The target was a bacterial protein containing an Smr domain.

Target sequence: MSRHDRDPKRKSPPPRQTDWVAPTFQERQVDKAKRLALETGALSLDQELALAAFDRSLPQVDFHGLTRGDVPFEIDRLVRENPGRCVRIIYGHGRGIMANEVMSYVHRMQIRRNSPVLGLREDANMASVIVRVK

The site was a mostly helical surface running from Phe25 to Phe54, with Ala42 and Leu43 in a loop. It mixed aromatic rings and aliphatic side chains with polar residues such as Gln29, Lys32, Arg35, Glu39 and Gln47. The binder was an 81-residue minibinder that met this surface with its second and third helices.

Starting binder: SLLREAERARDRYRRLAEADGLTPLDRRHYREIADGFAEVLEMVRRDGMTAEARDAILKYGLIISIVESGRIRRRRARRAA

This is the structural model for those sequences.
Amino acid sequence: MSRHDRDPKRKSPPPRQTDWVAPTFQERQVDKAKRLALETGALSLDQELALAAFDRSLPQVDFHGLTRGDVPFEIDRLVRENPGRCVRIIYGHGRGIMANEVMSYVHRMQIRRNSPVLGLREDANMASVIVRVK
Amino acid sequence: SLLREAERARDRYRRLAEADGLTPLDRRHYREIADGFAEVLEMVRRDGMTAEARDAILKYGLIISIVESGRIRRRRARRAA
């Protein structure tokens, strides 16, 4: 049964005039961390991966609703398209079948000769892995 | 305690931001760290040591690590140039 009377807007629509919504503390902290990281210059690999865990705007692929057969194609494309960056691969909460498939594939990429994977970090909060691409 | 660590960090970085010999960038970074801990401490005073506040304190630990390693690297590069 359709619910046509439910308010479709959980969030305010964009203002029609110059009203703005102040960012939350968490949003401001993430923005500050990103700015300071850029101003700092070269980061260590561990610092890049740790900072990427804050970043909800990373290039990403989400395997919810996809199959294990999609894993090689989608990960290869994500990595090829994002040299020198961190990317996020979302496989879902817990360590189920998709999580195992993704992690196995990323580890196989990592051990290849001339691997495109510089490092990785699991992010349990978003049920994902962050990969630093060469 | 985490609260006392955050208070010490705020005070330390306020003091460091006033030091002689800092580049304008390094001084701004230290002031921003101090202001960040001050804001977290205000959240703790208002709402208690929530999980959000605890996470924010830990994130500032990463930010400190980034700022300090960058400062050391830039100082070494200036002496090498």

Every structure and binding outcome described here was computed, and none was measured. Each variant was built on and compared with the working design, the best one found up to that point. Substitutions always refer to the binder.

When p.Glu32Met, p.Tyr60Trp and p.Leu62Gly were introduced, predicted binding became much looser. No reliable binding arrangement emerged. Binder Glu32 had formed a salt bridge with target Arg35, Tyr60 had hydrogen-bonded to target Lys32, and Leu62 had rested against target Ala50 and Phe54. Glycine removes that hydrophobic side chain and tends to destabilize helices, making it a plausible cause, though not an isolated one.

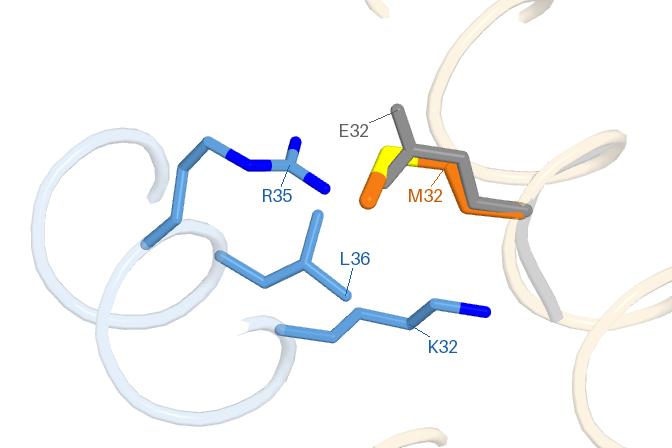
p.Glu32Met near target Lys32, Arg35 and Leu36, overlaid on the earlier pose, with the old side chain gray, the new one orange and target residues blue. Dashes in these pictures mark polar contacts in a single prediction; the description keeps to bonds found in a majority of the models.

What p.Ile66Tyr and p.Ser69His produced was far weaker predicted binding. Binder Ile66 had nestled among target Ala37, Thr40 and Leu43, while Ser69 had hydrogen-bonded to target Gln47. Two rings may have been too bulky here, but the variant's placement was too uncertain to tell.

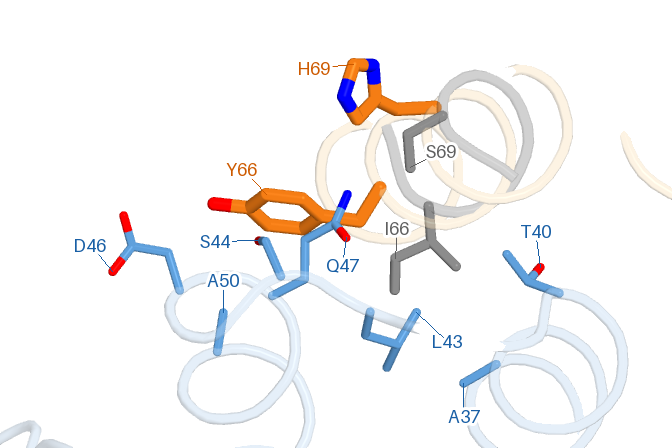
p.Ile66Tyr and p.Ser69His overlaid on the earlier pose, near target Ala37, Thr40, Leu43 and Gln47.

Following p.Leu58Arg and p.Ser69Thr, the binder was predicted to bind more strongly. Threonine retained serine's hydrogen bond to target Gln47 while adding a methyl group. Arg58 grazed target Phe54, whereas leucine had made no consistent contact. These modest changes did not reveal which substitution helped, and both entered the working design.

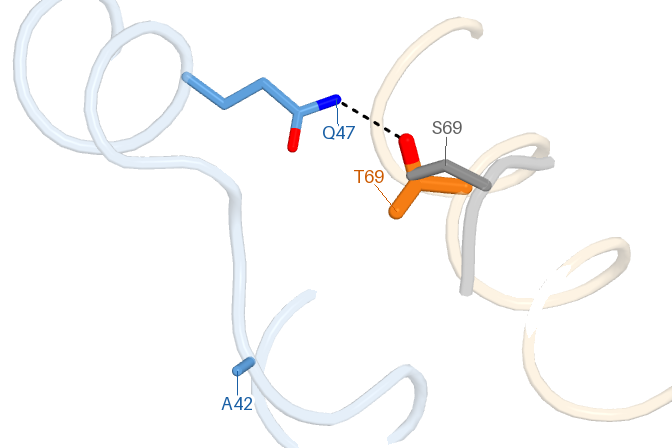
p.Ser69Thr beside target Ala42 and Gln47.

With p.His29Phe, p.Gly70Ala and p.Ile72Arg, expected affinity fell sharply. The complex could not be modelled with confidence. Binder His29 had both leaned on target Leu36 and hydrogen-bonded to target Glu39, and a phenylalanine side chain cannot make that bond. Gly70 had lain near target Thr40, where a methyl might crowd, while Ile72 had no regular partner.

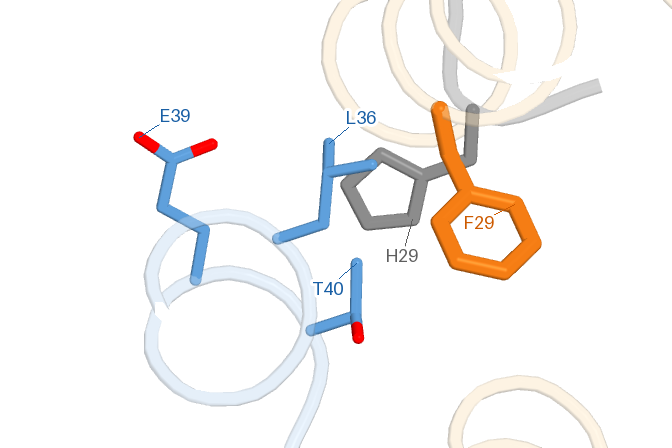
p.His29Phe with target Leu36, Glu39 and Thr40.

Introducing p.Gly36Ala, p.Glu52Arg and p.Lys59Gln gave much looser modelled binding. Binder position 36 still brushed target Lys32, and position 59 still lay against target Gln29 and Phe54, but position 52 lost its contact with target Gln26. Hydrogen bonds from binder Ala56, Tyr60 and Ser65 were also lost, although Tyr60 found a new one to target Gln29. The disturbance seemed spread along the third helix, with no single identifiable cause.

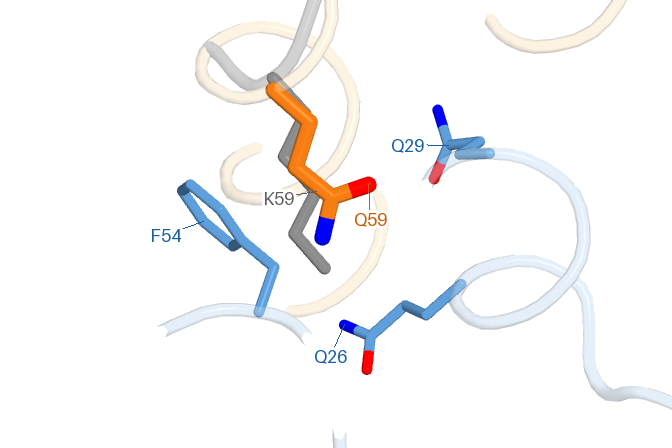
p.Lys59Gln among target Gln26, Gln29 and Phe54.

The pair p.Ala56His and p.Ile63Leu produced far weaker predicted binding. Binder Ala56 had sat against target Phe25, with a backbone hydrogen bond to target Gln29, and Ile63 had covered target Ala33. A rigid ring or a differently branched side chain might have spoiled this close fit, but there was no trustworthy structure to inspect.

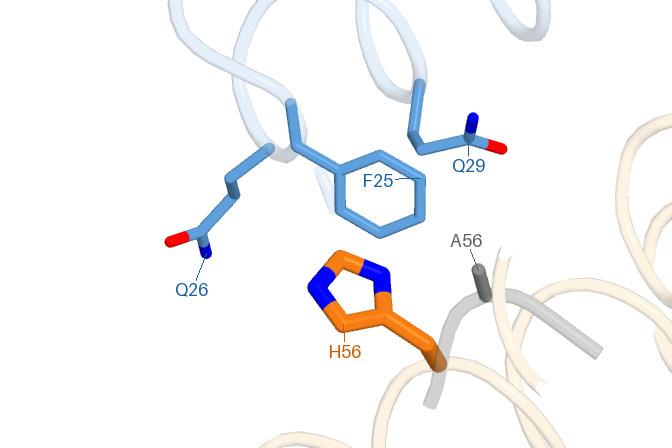
p.Ala56His next to target Phe25, Gln26 and Gln29.

Following p.Glu39Gln, p.Arg73Asn and p.Arg74Asn, the binder was expected to bind much more weakly. Its position on the target became uncertain. Binder Glu39 had paired with target Arg28, Arg73 had hydrogen-bonded to the backbone of target Ala42, and Arg74 had skimmed target Glu39 and Thr40. Asparagine has less reach than arginine and suits helices poorly, so two in a row may have undermined this end of the interface.

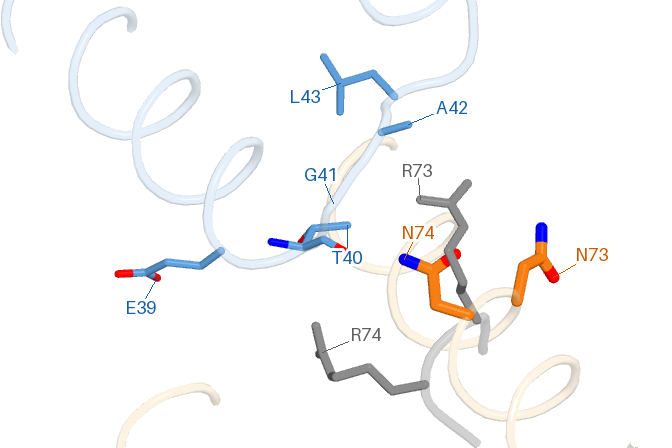
p.Arg73Asn and p.Arg74Asn overlaid on the earlier pose, near the target stretch from Glu39 to Leu43.

With p.Thr50Asn, p.Lys59Leu and p.Tyr60Asn, predicted affinity increased. Leu59 kept lysine's contacts with target Gln29 and Phe54 and added target Val30, plausibly because an uncharged, hydrophobic side chain suited this patch. Asn60 gave up tyrosine's hydrogen bond to target Lys32 and only grazed Gln29, while binder position 50 remained outside the interface. The Ala56 backbone bond and the contact between Leu62 and target Phe54 also lapsed. All three substitutions were carried forward, their separate contributions unresolved.

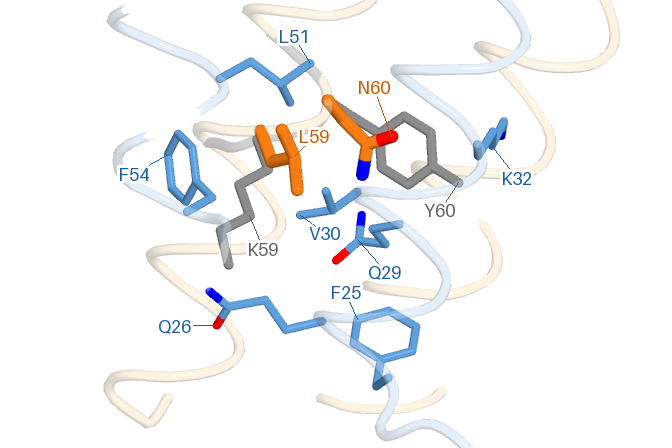
p.Lys59Leu and p.Tyr60Asn with target residues including Gln29, Val30, Lys32 and Phe54.

When p.Val40Ile was introduced alone, modelled binding tightened. Both residues lay against target Phe25, but isoleucine's extra carbon probably filled the space beside the ring better. Binder Ala56 regained its backbone hydrogen bond to target Gln29, although Leu59 lost touch with target Val30. Ile40 joined the working design.

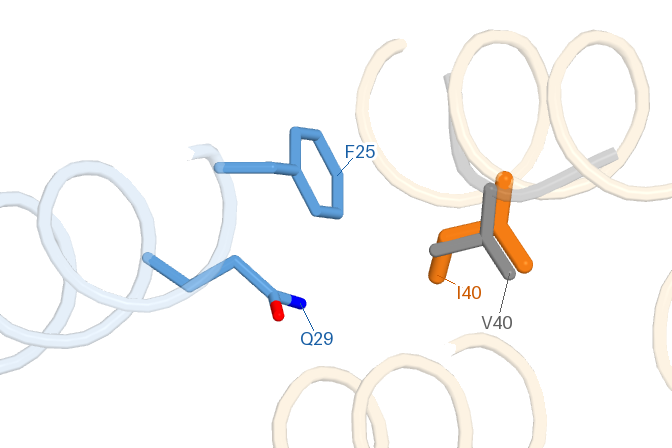
p.Val40Ile beside target Phe25 and Gln29.

What p.Asn60His produced was essentially unaltered predicted binding. Histidine hydrogen-bonded to target Lys32, which asparagine had merely brushed. Binder Leu59 gained contacts with target Val30 and Ala33, but others disappeared, including that of Ile40 with target Phe25. An added hydrogen bond need not bring a net gain, and Asn60 stayed.

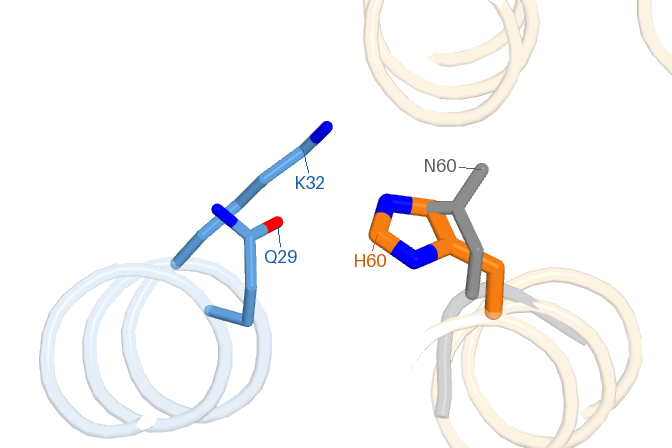
p.Asn60His with target Gln29 and Lys32.

Following p.Asp55Asn, the binder was predicted to bind about as strongly as before. Aspartate had rested on target Phe54, whereas asparagine only lightly touched it and target Gln26. Neither the charge nor that contact seemed essential, and the working design was unchanged.

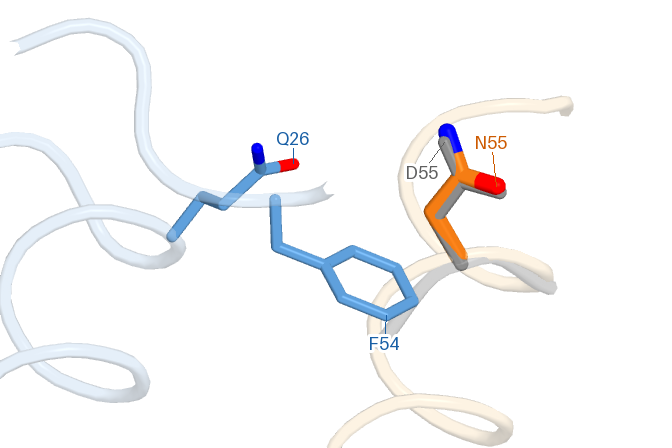
p.Asp55Asn near target Gln26 and Phe54.

With p.Glu52Lys, p.Leu59Met and p.Arg74His, expected affinity stayed put. Methionine preserved leucine's contacts with target Gln29 and Phe54 and reached target Leu51, consistent with a patch that accepts different hydrophobic shapes. Binder position 52 had no lasting partner with either charge, His74 lost arginine's faint contacts, and Arg58 left target Phe54. None of the three was kept.

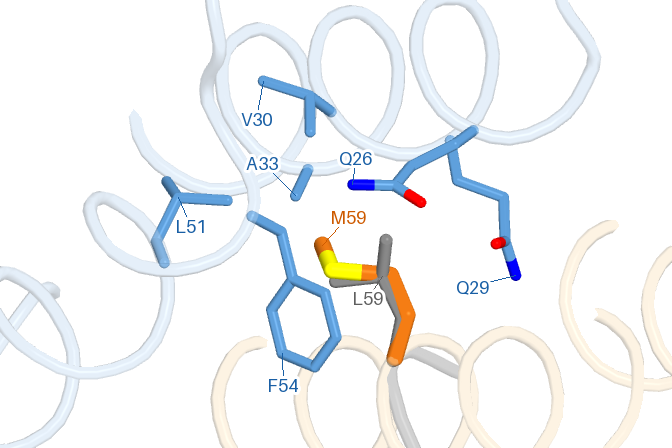
p.Leu59Met among target Gln29, Val30, Leu51 and Phe54.

Introducing p.Asp55Val and p.Ser65His loosened predicted binding greatly. Val55 still lay on target Phe54, but His65 lost the hydrogen bonds that serine had made with target Gln47. The binder shifted, pulling its Glu32 and Ile63 off target Lys32 and its Leu62 off target Gln47. Histidine was the likelier cause, since a ring could hardly fit like a small hydroxyl, though it was not tested alone.

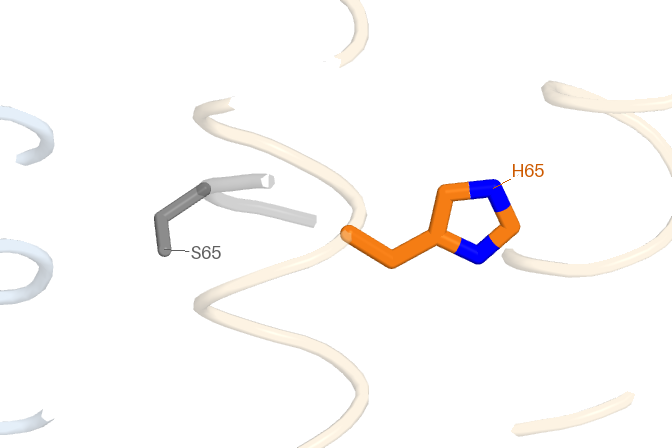
p.Ser65His with the old binder overlaid on the new pose, and no target residue close enough to draw.

The substitutions p.Glu39Lys and p.Ala56Leu left modelled binding much as it was. Lys39 still lay against target Phe25, but placed a positive charge near target Arg28 where there had been a salt bridge. Leu56 traded the backbone bond to target Gln29 for contact with target Gln26, while staying on Phe25. Either the salt bridge mattered little or leucine compensated for it. Neither substitution was retained.

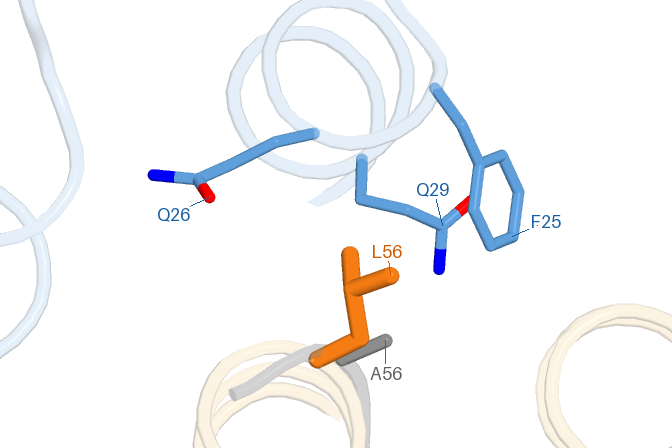
p.Ala56Leu with target Phe25, Gln26 and Gln29.

Following p.Arg28Asn and p.Arg58Val, the binder was expected to hold the target about as well as before. Binder Arg28 had been attracted to target Glu39 but also close to the like-charged target Arg35, so asparagine removed an attraction and a repulsion together. Valine took over arginine's contact with target Phe54, and binder Glu32 gained a salt bridge to target Lys32. The working design kept both arginines.

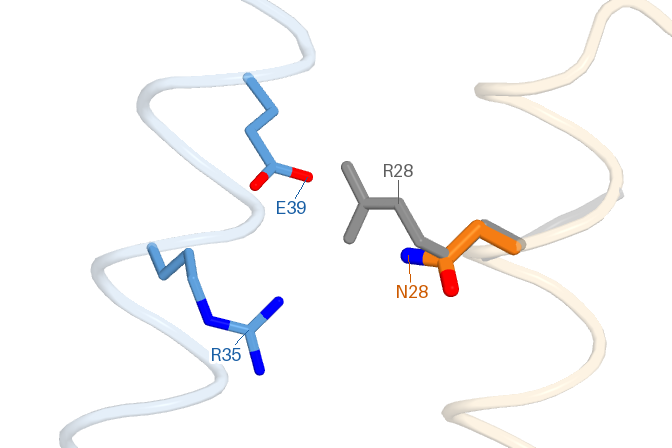
p.Arg28Asn near target Arg35 and Glu39.

With p.Leu25Tyr, p.Leu62Ser and p.Arg74Leu, predicted affinity dropped steeply. Tyr25 reached target Thr40, and Leu74 lost only marginal contacts. Ser62, however, gave up leucine's packing against target Gln47, Ala50 and Leu51. Together with the earlier glycine variant, this suggested that binder position 62 needed hydrophobic bulk, although both variants carried other changes.

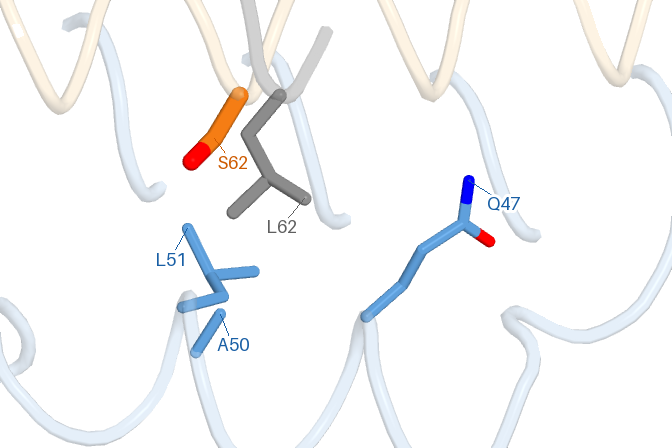
p.Leu62Ser facing target Gln47, Ala50 and Leu51.

When p.Met43Ile and p.Leu62Ile were introduced, predicted binding held steady. Ile43 stayed on target Phe25, as methionine had. Ile62 kept target Ala50 and Leu51 covered and exchanged Gln47 for Phe54. Both positions appeared to tolerate a new shape when hydrophobic bulk was preserved, but the pair was not adopted.

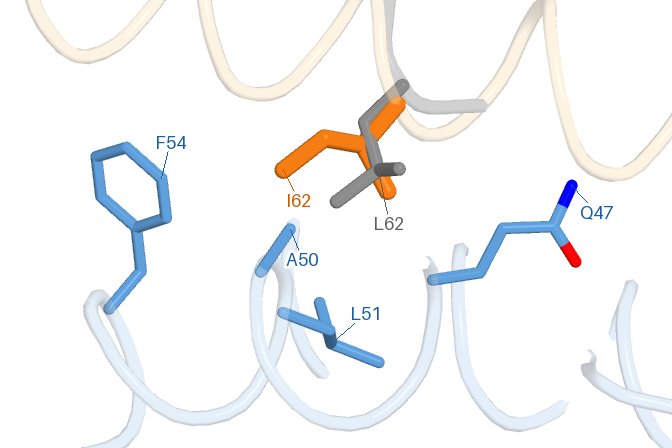
p.Leu62Ile against target Gln47, Ala50, Leu51 and Phe54.

What p.Arg28Phe, p.Glu32Leu and p.Ala56Met produced was little change in computed binding. Phe28 had no regular partner, and Leu32 stayed against target Lys32 without glutamate's backbone bond or its salt bridge to target Arg35. Met56 touched target Phe25 and Gln26, as leucine had, while binder Arg73 regained its bond to the backbone of target Ala42. The lost salt bridges seemed dispensable in this combination, which was not carried forward.

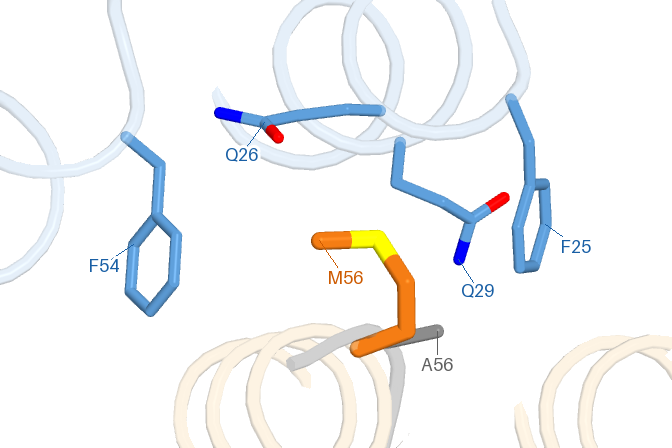
p.Ala56Met with target Phe25, Gln26, Gln29 and Phe54.

Following p.Arg28Glu, the binder was predicted to bind about as strongly as before. Glutamate lost arginine's salt bridge to target Glu39 and formed no stable pairing with target Arg35. Even a charge reversal made little difference, suggesting that binder position 28 contributed little overall, and arginine remained.

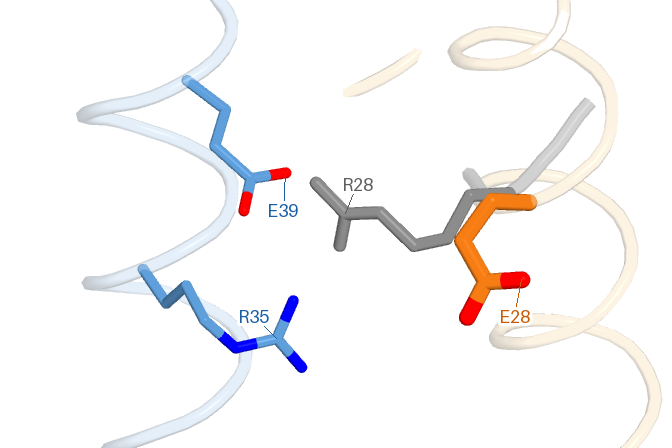
p.Arg28Glu near target Arg35 and Glu39.

The best design was therefore the one completed by p.Val40Ile, which also carried p.Thr50Asn, p.Leu58Arg, p.Lys59Leu, p.Tyr60Asn and p.Ser69Thr. Its interface was modelled with confidence, and its predicted binding was far stronger than at the start.

Final binder: SLLREAERARDRYRRLAEADGLTPLDRRHYREIADGFAEILEMVRRDGMNAEARDAIRLNGLIISIVETGRIRRRRARRAA

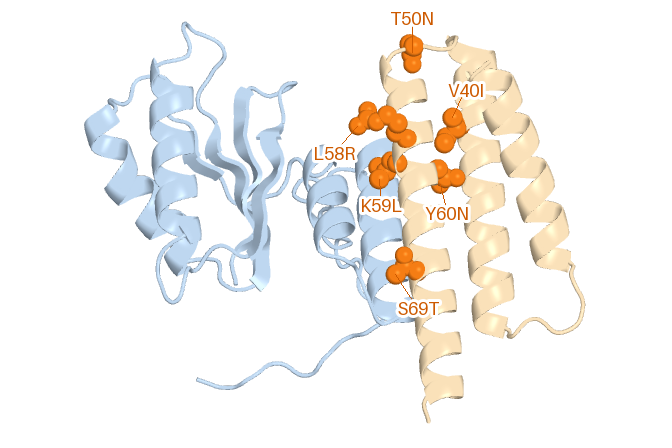
The whole final complex, with the target pale blue, the binder pale orange and the side chains that differ from the start as orange spheres.

For this target, the predictions favored hydrophobic packing supported by compact polar side chains. Target Phe25 was best served by isoleucine at binder position 40, the only gain traced to a single substitution, with methionine or isoleucine at 43. Along the third helix, they favored leucine or methionine at 59 against target Gln29 and Phe54, leucine or isoleucine at 62 over target Ala50 and Leu51, and the original isoleucines at 63 and 66 over target Ala33, Ala37 and Leu43. Small hydroxyl side chains, Ser65 and Thr69, suited target Gln47. Binder His29 and Arg73 also appeared worth keeping, although neither was varied alone.

Charge at binder positions 28, 32, 39 and 55 seemed negotiable, and position 56 accepted alanine, leucine or methionine. The predictions argued against shrinking position 62 to glycine or serine, and against placing rings at 56, 65, 66 or 69, with the caution that each of these changes was made alongside others.